An asparagine sits midway along a helical face of the target, a DUF465 domain-containing protein from Kouleothrix, with leucines and charged side chains around it. The binder is a nanobody that meets this face mainly through its CDR3 loop.

Target sequence: MNEDELIEEISHHDNLLRIHRRNLRALELQIAQHGPFDVPLHMQLAQDDLRAELARLERAVRDLRARLRRSQRRRGTG

Starting nanobody: QVQLVESGGGSVQAGGSLRLSCAASGTISSLYYVGWFRQAPGKEREGVAALDLKEGSIYYADSVKGRFTVSLDNAKNTVYLQMNSLKPEDTALYYCAAIKLYSVEPLHRDSYSYWGQGTQVTVSA

The two are predicted to dock like this:
């Protein structure tokens, strides 16, 4: 993946992270309005699914940023 | 993997009705939302209606409230958009879309991961 492709992929991942973080916050507030034994199963599963996707994206963007830094260092850009 | 196929588009005079269908090829119960979007020439794709498959809530754009109705046939794995009192400004390519994740904005196109190819609706004056 060249430098331009890395920059574009990082931007795409950052946008998805922003969207899913906002959605997770909204879902967590909704869940907080329930008693601890009254949270619907589908909300718990939705929360788990969002958390899993965020963790995956966070790991991917860390790798992409590290790769971009290595590429820029070799080209003498700063 | 989910494939979505729209049908039911066509031409109708203003004041008429059409019913669009969105058939899902995968398990519809794995989805969180199914939404209807439309795009007129030279305009951005906009949300029309969305069905929350977990809680059954239905969301409508203000421009279609009271005229359009969403329904689900679980046996056929199909979501319908009933469009009544059609106006020339409803003319557009209509898309079915779906997402598997919770979204606070189910009418916003950026939330959706799966898209159909679209079906044309033309409303003449």
């Amino acid at each position: 993946m060249n430098e331009d492709e890395l920059i574009e992929e990082i931007s795409h991942h950052d946008n998805l992270l922003r969207i899913h973080r906002r959605n997770l916050r909204a879902l967590e507030l909704q869940i907080a309005q329930h008693g601890p034994f009254d949270v619907p199963l589908h909300m718990q599963l939705a929360q788990d699914d969002l958390r899993a996707e965020l963790a995956r994206l966070e790991r991917a963007v860390r790798d992409l940023r590290a790769r971009l830094r290595r590429s820029q260092r070799r080209r003498g850009t700063g | 993997q989910v494939q979505l196929v729209e049908s039911g588009g066509g031409s109708v005079q203003a004041g008429g009705s059409l019913r669009l269908s969105c058939a899902a090829s995968g398990t519809i119960s794995s989805l969180y939302y199914v939404g209807w979007f439309r795009q007129a020439p030279g305009k951005e794709r906009e949300g029309v209606a969305a069905l929350d498959l977990k809680e059954g809530s239905i969301y409508y754009a203000d421009s279609v409230k009271g005229r359009f109705t969403v329904s689900l046939d679980n046996a056929k794995n199909t979501v319908y958009l009933q469009m009544n009192s059609l106006k020339p400004e409803d003319t557009a390519l209509y898309y079915c879309a779906a997402i598997k994740l919770y979204s606070v904005e189910p009418l916003h196109r950026d939330s959706y991961s799966y898209w159909g190819q679209g079906t044309q609706v033309t409303v003449s004056a």

All structures and outcomes here are computed, and none rests on an experiment. Numbering runs sequentially along each chain, without an antibody scheme. Each step makes substitutions in the template, the best binder so far.

We begin in CDR3. The binder's Tyr102 lies against target Asn23, Leu27 and Leu50, Val104 touches Ala26, and both hydrogen-bond to Asn23 through their backbones. Glu105 forms a salt bridge with target Arg22. Do Tyr102→Asn, Val104→Ser and Glu105→Arg cost any predicted binding?

Prediction: Yes, a great deal. No reliable pose emerges. Lost nonpolar surface and a positive charge facing Arg22 could both contribute.

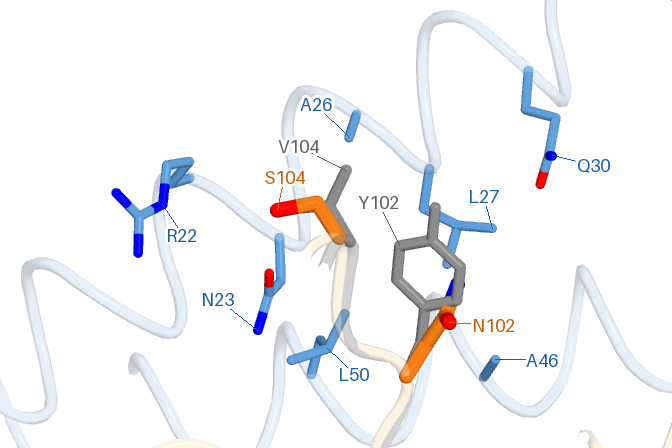
Tyr102→Asn and Val104→Ser overlaid on the template's pose near target Asn23, Ala26 and Leu27, with old side chains gray, new ones orange and target residues blue. The close-ups each come from a single predicted structure, whose polar contacts are dashed; the discussion ignores those that don't recur across predictions.

In CDR1, Tyr32 rests on target Ala46, while CDR3's Leu101 nestles among target His20, Asp49, Leu50 and Glu53. Could Tyr32→Arg, Leu101→Ile and Tyr102→Leu tighten the modelled hold?

Prediction: No, it is far looser. The binder finds no settled position. Both CDR3 side chains stay hydrophobic, so shape may matter, though Arg32 could also be responsible.

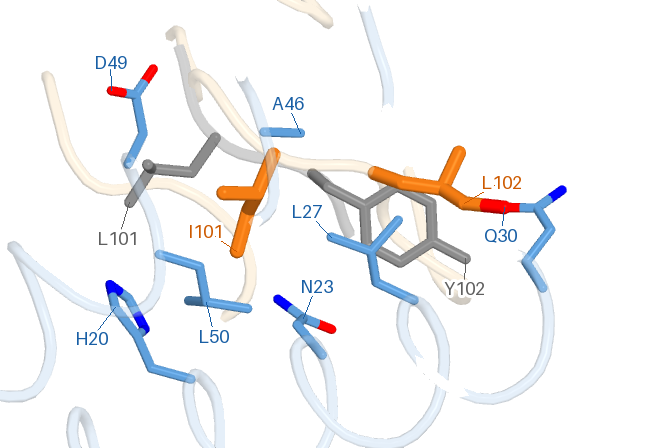
Tyr102→Leu and Leu101→Ile beside target His20, Leu27 and Leu50.

CDR2's Glu55 leans on target His42, and CDR3's Ser103 only grazes target Asn23. Do Glu55→Ser and Ser103→Gln push predicted affinity up or down?

Prediction: Down. Gln103 still just brushes Asn23, and Ser55 makes no lasting contact. Serine is probably too short to reach His42.

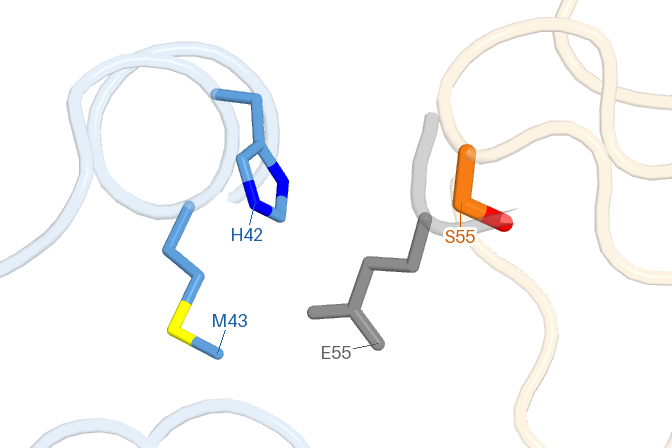
Glu55→Ser beside target His42 and Met43.

Val104 sits by target Asn23 and Ala26, and CDR3's Asp110 touches target Ile19. Do Val104→Thr and Asp110→Glu make a better binder in the model?

Prediction: Yes, they do. Thr104 gives up Ala26 but keeps the backbone bond and adds another hydrogen bond to Asn23. Glu110 stays on Ile19 and, being longer, reaches target Arg18 for a salt bridge. Either may explain the gain, and both enter the template.

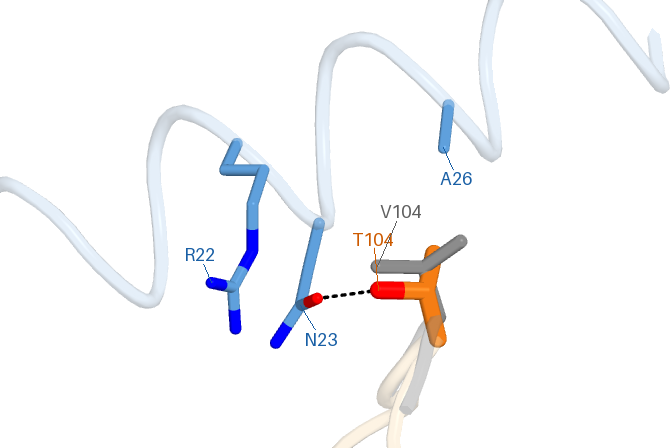
Val104→Thr beside target Arg22, Asn23 and Ala26.

Leu101 and Tyr102 share target Leu50, and the tyrosine now also hydrogen-bonds to target Gln30. With Leu101→Ser and Tyr102→Ala, where does predicted binding stand?

Prediction: Far behind the template. There is no dependable pose, presumably because such small side chains leave the target's leucines uncovered.

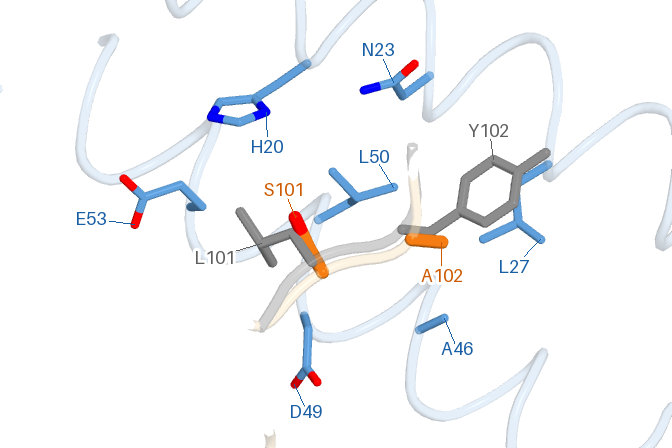
Tyr102→Ala and Leu101→Ser overlaid on the template's pose near target Leu27 and Leu50.

Tyr32 covers target Ala46, Tyr102 covers Leu27 and Leu50, and Glu110 pairs with Arg18. How do Tyr32→His, Tyr102→His and Glu110→Leu alter modelled recognition?

Prediction: It worsens sharply, leaving the arrangement uncertain. Histidine is smaller and more polar than tyrosine, and leucine cannot form a salt bridge, so several causes are plausible.

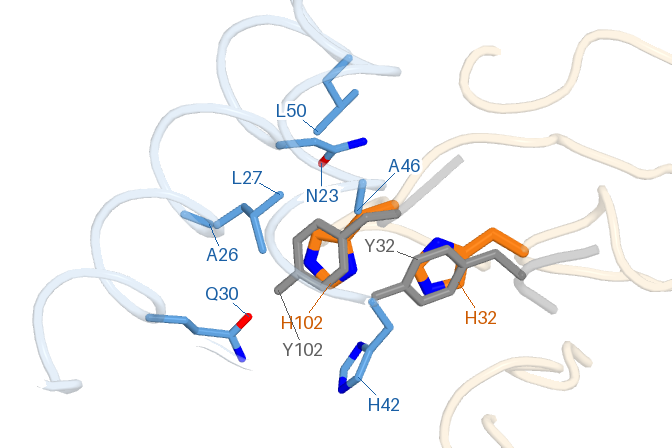
Tyr102→His and Tyr32→His beside target Leu27, Ala46 and Leu50.

Glu55 and Glu110 reach opposite edges of the site, at target His42 and Arg18. Do Glu55→Ser and Glu110→Asp cost any predicted binding?

Prediction: Yes, heavily. Ser55 lets go of His42, while Asp110 loses the salt bridge and scarcely meets Ile19. Aspartate keeps the charge but apparently lacks the reach.

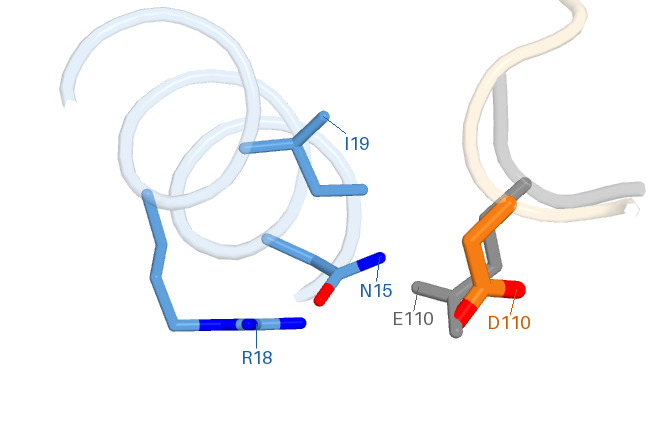
Glu110→Asp beside target Arg18 and Ile19.

Outside CDR3, Tyr32 and Glu55 touch target Ala46 and His42, a helical turn apart. Could Tyr32→Arg and Glu55→Ile tighten the modelled hold?

Prediction: No, it loosens greatly. No convincing pose forms even with CDR3 intact, which suggests the other loops help seat the binder.

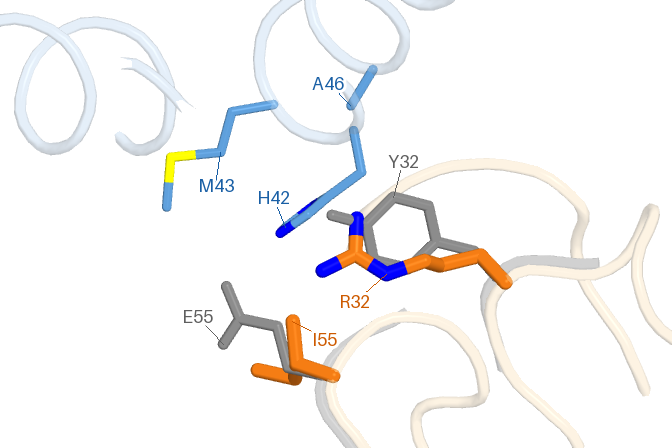
Glu55→Ile and Tyr32→Arg overlaid on the template's pose near target His42 and Ala46.

Tyr102 and Thr104 hydrogen-bond to target Asn23, with Ser103 hardly touching it between them. Do Tyr102→Trp, Ser103→Ile and Thr104→Arg push predicted affinity up or down?

Prediction: Up. Trp102 gives up the tyrosine's hydrogen bonds but spreads across Asn23, Ala26, Leu27, Gln30, Ala46 and Leu50. Ile103 presses on Asn23. Arg104 keeps the backbone bond and lies along Ala26 and Arg22, despite the like charge.

Elsewhere, the binder's Tyr32 gains a hydrogen bond to Asp49 and its Ser111 one to Asn23, while Lys54 leaves His42 and Glu105 loses Arg22. Broader packing probably outweighs the losses. All three substitutions join the template.

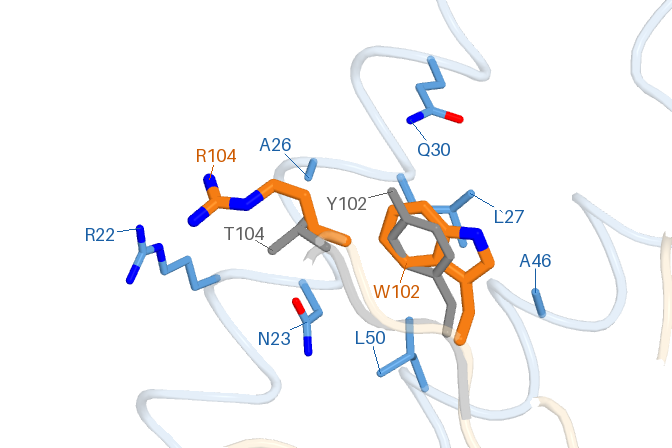
Tyr102→Trp and Thr104→Arg beside target Arg22, Asn23, Leu27 and Leu50.

Trp102 now spans the target's leucine patch, with Ile103 against Asn23. Do Trp102→Asp and Ile103→Ser make a better binder in the model?

Prediction: No, a much worse one, without a trustworthy pose. Burying a small carboxylate against leucines is likely to be costly.

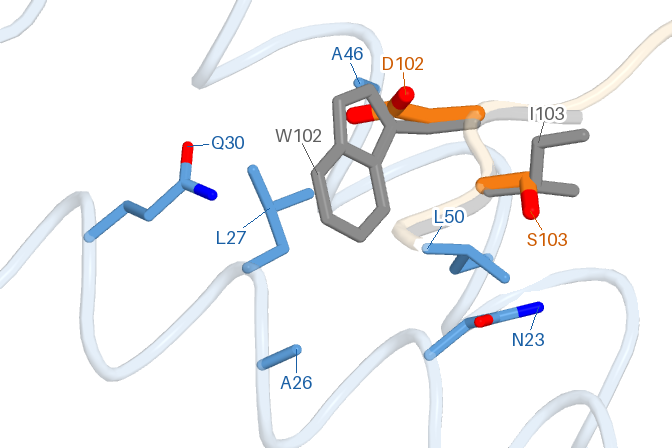
Trp102→Asp and Ile103→Ser overlaid on the template's pose near target Asn23, Leu27 and Leu50.

Tyr32 meets target Ala46 and Asp49, and Glu110 still pairs with Arg18. With Tyr32→Arg and Glu110→Asp, where does predicted binding stand?

Prediction: Far behind the template. Arginine might seem suited to Asp49, yet no clear pose results. Losing the ring and shortening the acid could each contribute.

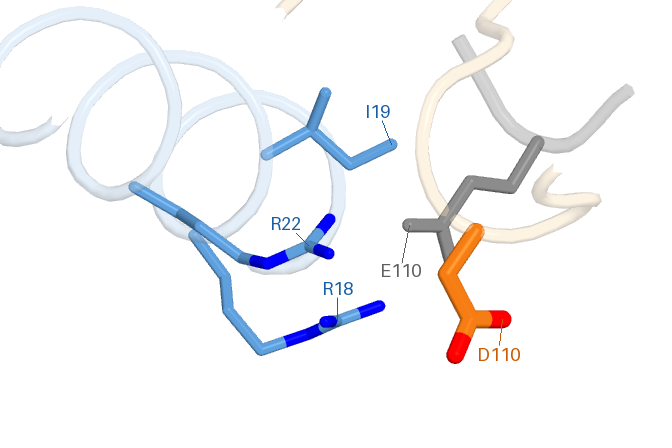
Glu110→Asp beside target Arg18, Ile19 and Arg22.

Trp102, Arg104 and CDR3's Ser111 all contact target Asn23. How do Trp102→Asp, Arg104→Ser and Ser111→Asn alter modelled recognition?

Prediction: It worsens greatly, and the placement is unresolved. Any relief of repulsion from Arg22 seems unable to make up for the lost packing.

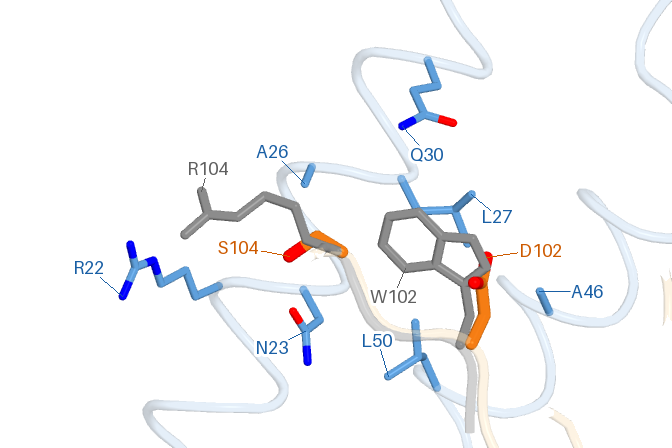
Trp102→Asp and Arg104→Ser overlaid on the template's pose near target Arg22, Asn23 and Leu27.

Leu101 lies beside target Asp49 and Glu53, Tyr32 hydrogen-bonds to Asp49, and Arg104 flanks Arg22. Do Tyr32→Phe, Leu101→Arg and Arg104→Met cost any predicted binding?

Prediction: Yes, a lot. Arg101 forms salt bridges with both acids but loses His20. Phe32 retains only Ala46, and Met104 keeps Ala26 and the backbone bond. Exposed salt bridges may repay too little for putting a charge where leucine fitted, though that substitution is not tested alone.

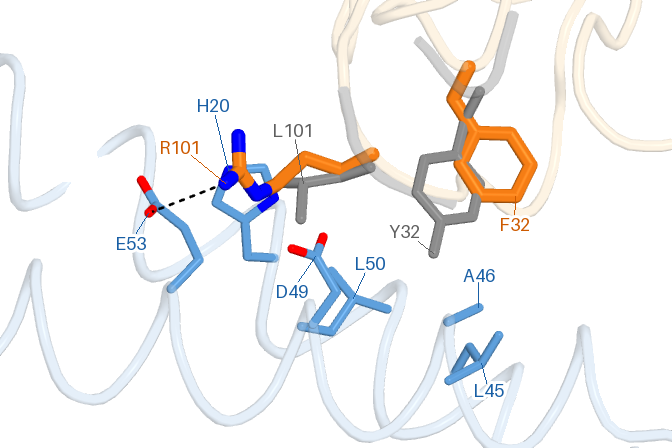
Leu101→Arg and Tyr32→Phe beside target Ala46, Asp49 and Glu53.

Trp102 covers target Leu27 and Leu50, while Glu110 meets Arg18 and Ile19. Could Trp102→Asn and Glu110→Asp tighten the modelled hold?

Prediction: No, it is far looser, with no reliable pose. Even uncharged, a small polar side chain seems a poor match for the leucines, and the shorter acid may add to the loss.

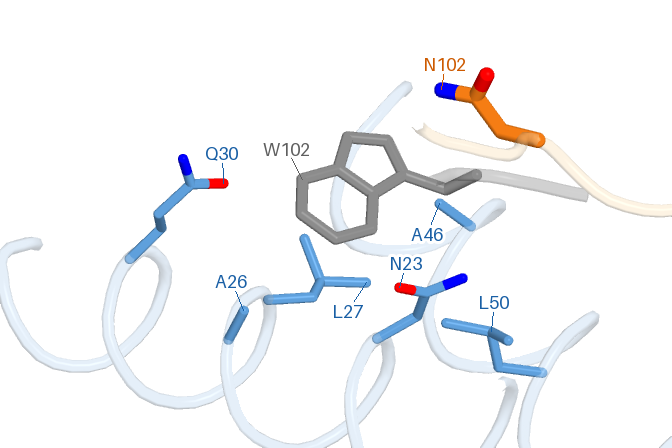
Trp102→Asn beside target Asn23, Leu27 and Leu50.

Tyr32 and Leu101 both touch target Asp49, and Arg104 sits near Arg22. Do Tyr32→Arg, Leu101→Val and Arg104→Glu push predicted affinity up or down?

Prediction: Steeply down. The new charges look complementary, but the binder does not settle. Losing the ring and shortening the leucine may matter more.

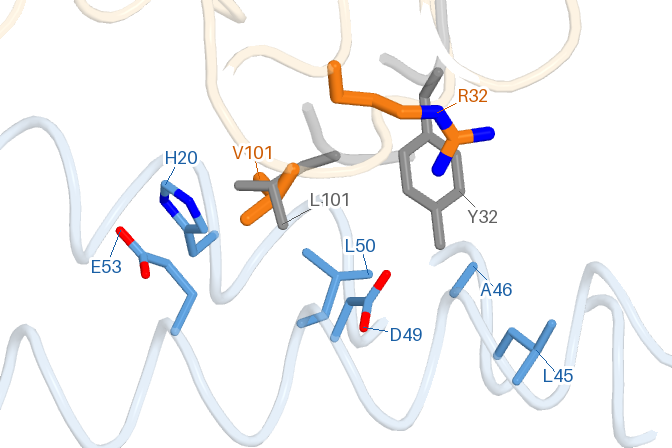
Leu101→Val and Tyr32→Arg beside target Ala46, Asp49 and Leu50.

Tyr32 hydrogen-bonds to target Asp49 and Glu55 to His42, while Arg104 rests on Arg22 and Ala26. Do Tyr32→His, Glu55→Gln and Arg104→Tyr make a better binder in the model?

Prediction: No, it is about the same, so the template stays. His32 only skims Ala46, Gln55 preserves the His42 contacts, and Tyr104 keeps Ala26 and the backbone bond. Position 55 seems to need polar reach more than charge, and removing repulsion at 104 may offset the lost Asp49 bond.

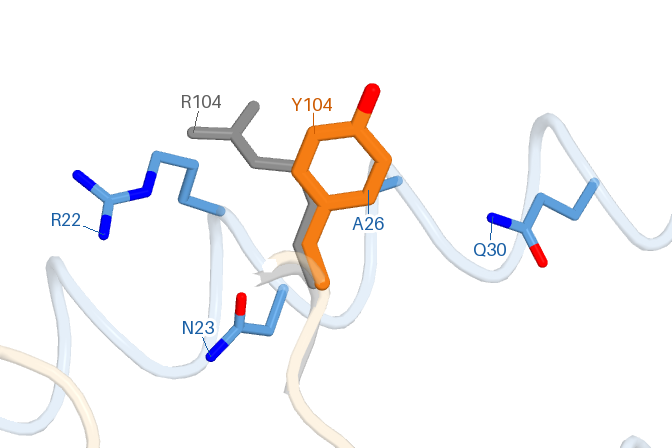
Arg104→Tyr beside target Arg22, Asn23 and Ala26.

Tyr32 faces target Asp49, Ile103 touches Asn23, and Arg104 borders Arg22. With Tyr32→Asp, Ile103→Glu and Arg104→Lys, where does predicted binding stand?

Prediction: Far behind the template, with no credible pose. Asp32 could repel Asp49, and Glu103 puts a charge where there was nonpolar packing.

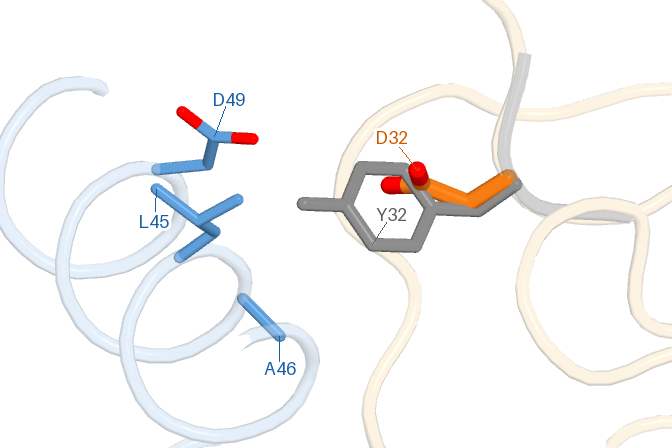
Tyr32→Asp overlaid on the template's pose near target Leu45, Ala46 and Asp49.

Trp102, Ile103 and Arg104 together wrap target Asn23 and Ala26. How do Trp102→Tyr, Ile103→Ser and Arg104→Val, which restore the starting residues, alter modelled recognition?

Prediction: It worsens. Tyr102 regains its hydrogen bonds, Val104 keeps the backbone bond and Ala26, and Glu105 recovers Arg22. However, Ser103 only grazes Asn23, and the Tyr32 bond to Asp49 and Ser111 bond to Asn23 disappear. The bulkier trio appears to seat neighboring residues better.

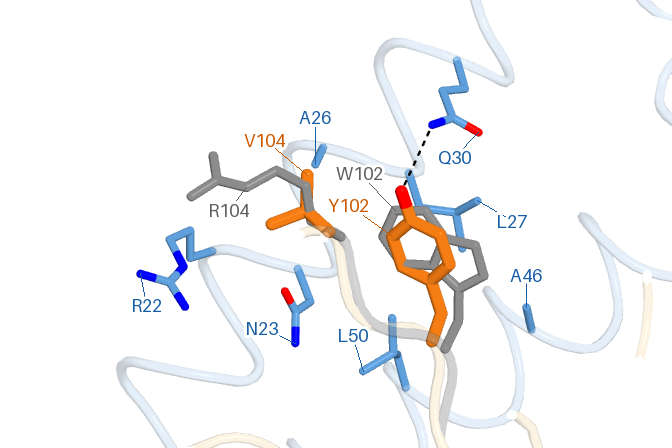
Trp102→Tyr and Arg104→Val beside target Asn23, Ala26, Leu27 and Gln30.

Leu101 fits among target His20, Asp49, Leu50 and Glu53, and Ser111 hydrogen-bonds to Asn23. Do Leu101→Phe and Ser111→Phe cost any predicted binding?

Prediction: Yes, a large amount. Phe101 keeps the same neighbors, and Phe111 trades the hydrogen bond for contact with Ile19 and Asn23. Tyr32 loses Asp49 and Trp102 loses Gln30, so the added bulk may shift the binder.

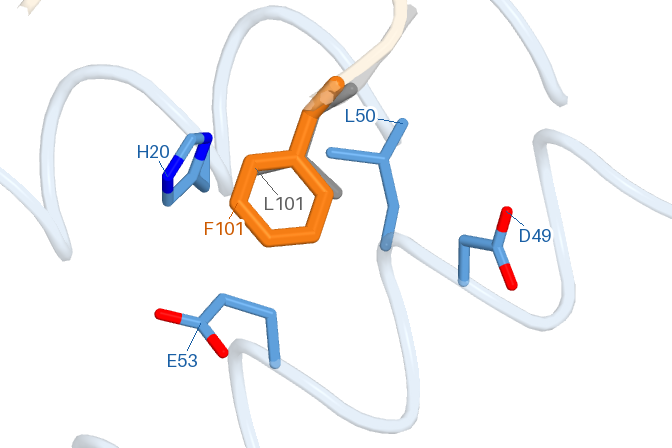
Leu101→Phe beside target His20, Asp49, Leu50 and Glu53.

The best design overall carries Tyr102→Trp, Ser103→Ile, Val104→Arg (by way of threonine) and Asp110→Glu. It is predicted to bind better than the starting nanobody, with a confidently modelled interface.

Final sequence: QVQLVESGGGSVQAGGSLRLSCAASGTISSLYYVGWFRQAPGKEREGVAALDLKEGSIYYADSVKGRFTVSLDNAKNTVYLQMNSLKPEDTALYYCAAIKLWIREPLHRESYSYWGQGTQVTVSA

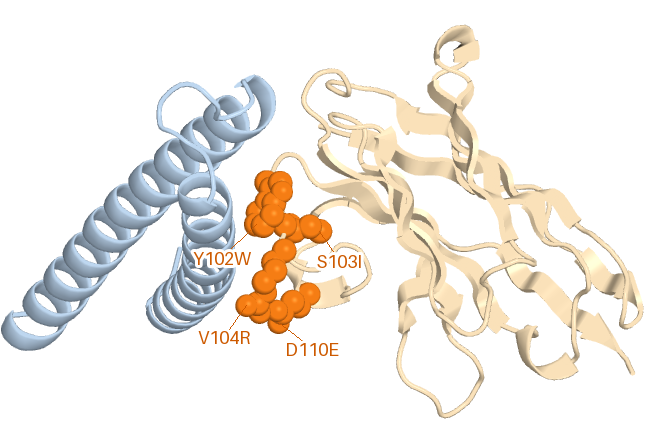
The whole final complex, with the target pale blue, the binder pale orange and side chains that differ from the start as orange spheres.

For this target, the predictions favor a hydrophobic center on the binder: leucine at 101 and a large aromatic at 102, covering target Leu27 and Leu50. Tryptophan does best there, in company with Ile103 and Arg104. Target Asn23 takes hydrogen bonds from the backbone of 104 and from Ser111, while the side chain at 104 can vary.

At the edges, they favor glutamate at 110 to reach target Arg18, glutamate or glutamine at 55 for His42, and tyrosine at 32 for Ala46 and Asp49, with histidine tolerated in one combination.

They disfavor variants with small or polar residues at 102, replacements for Leu101, arginine or aspartate at 32, shortened side chains at 55 or 110, or a bulky ring at 111. Because substitutions come in groups, these individual preferences are inferences, but matching the target's charges at the expense of fit never improves predicted binding here.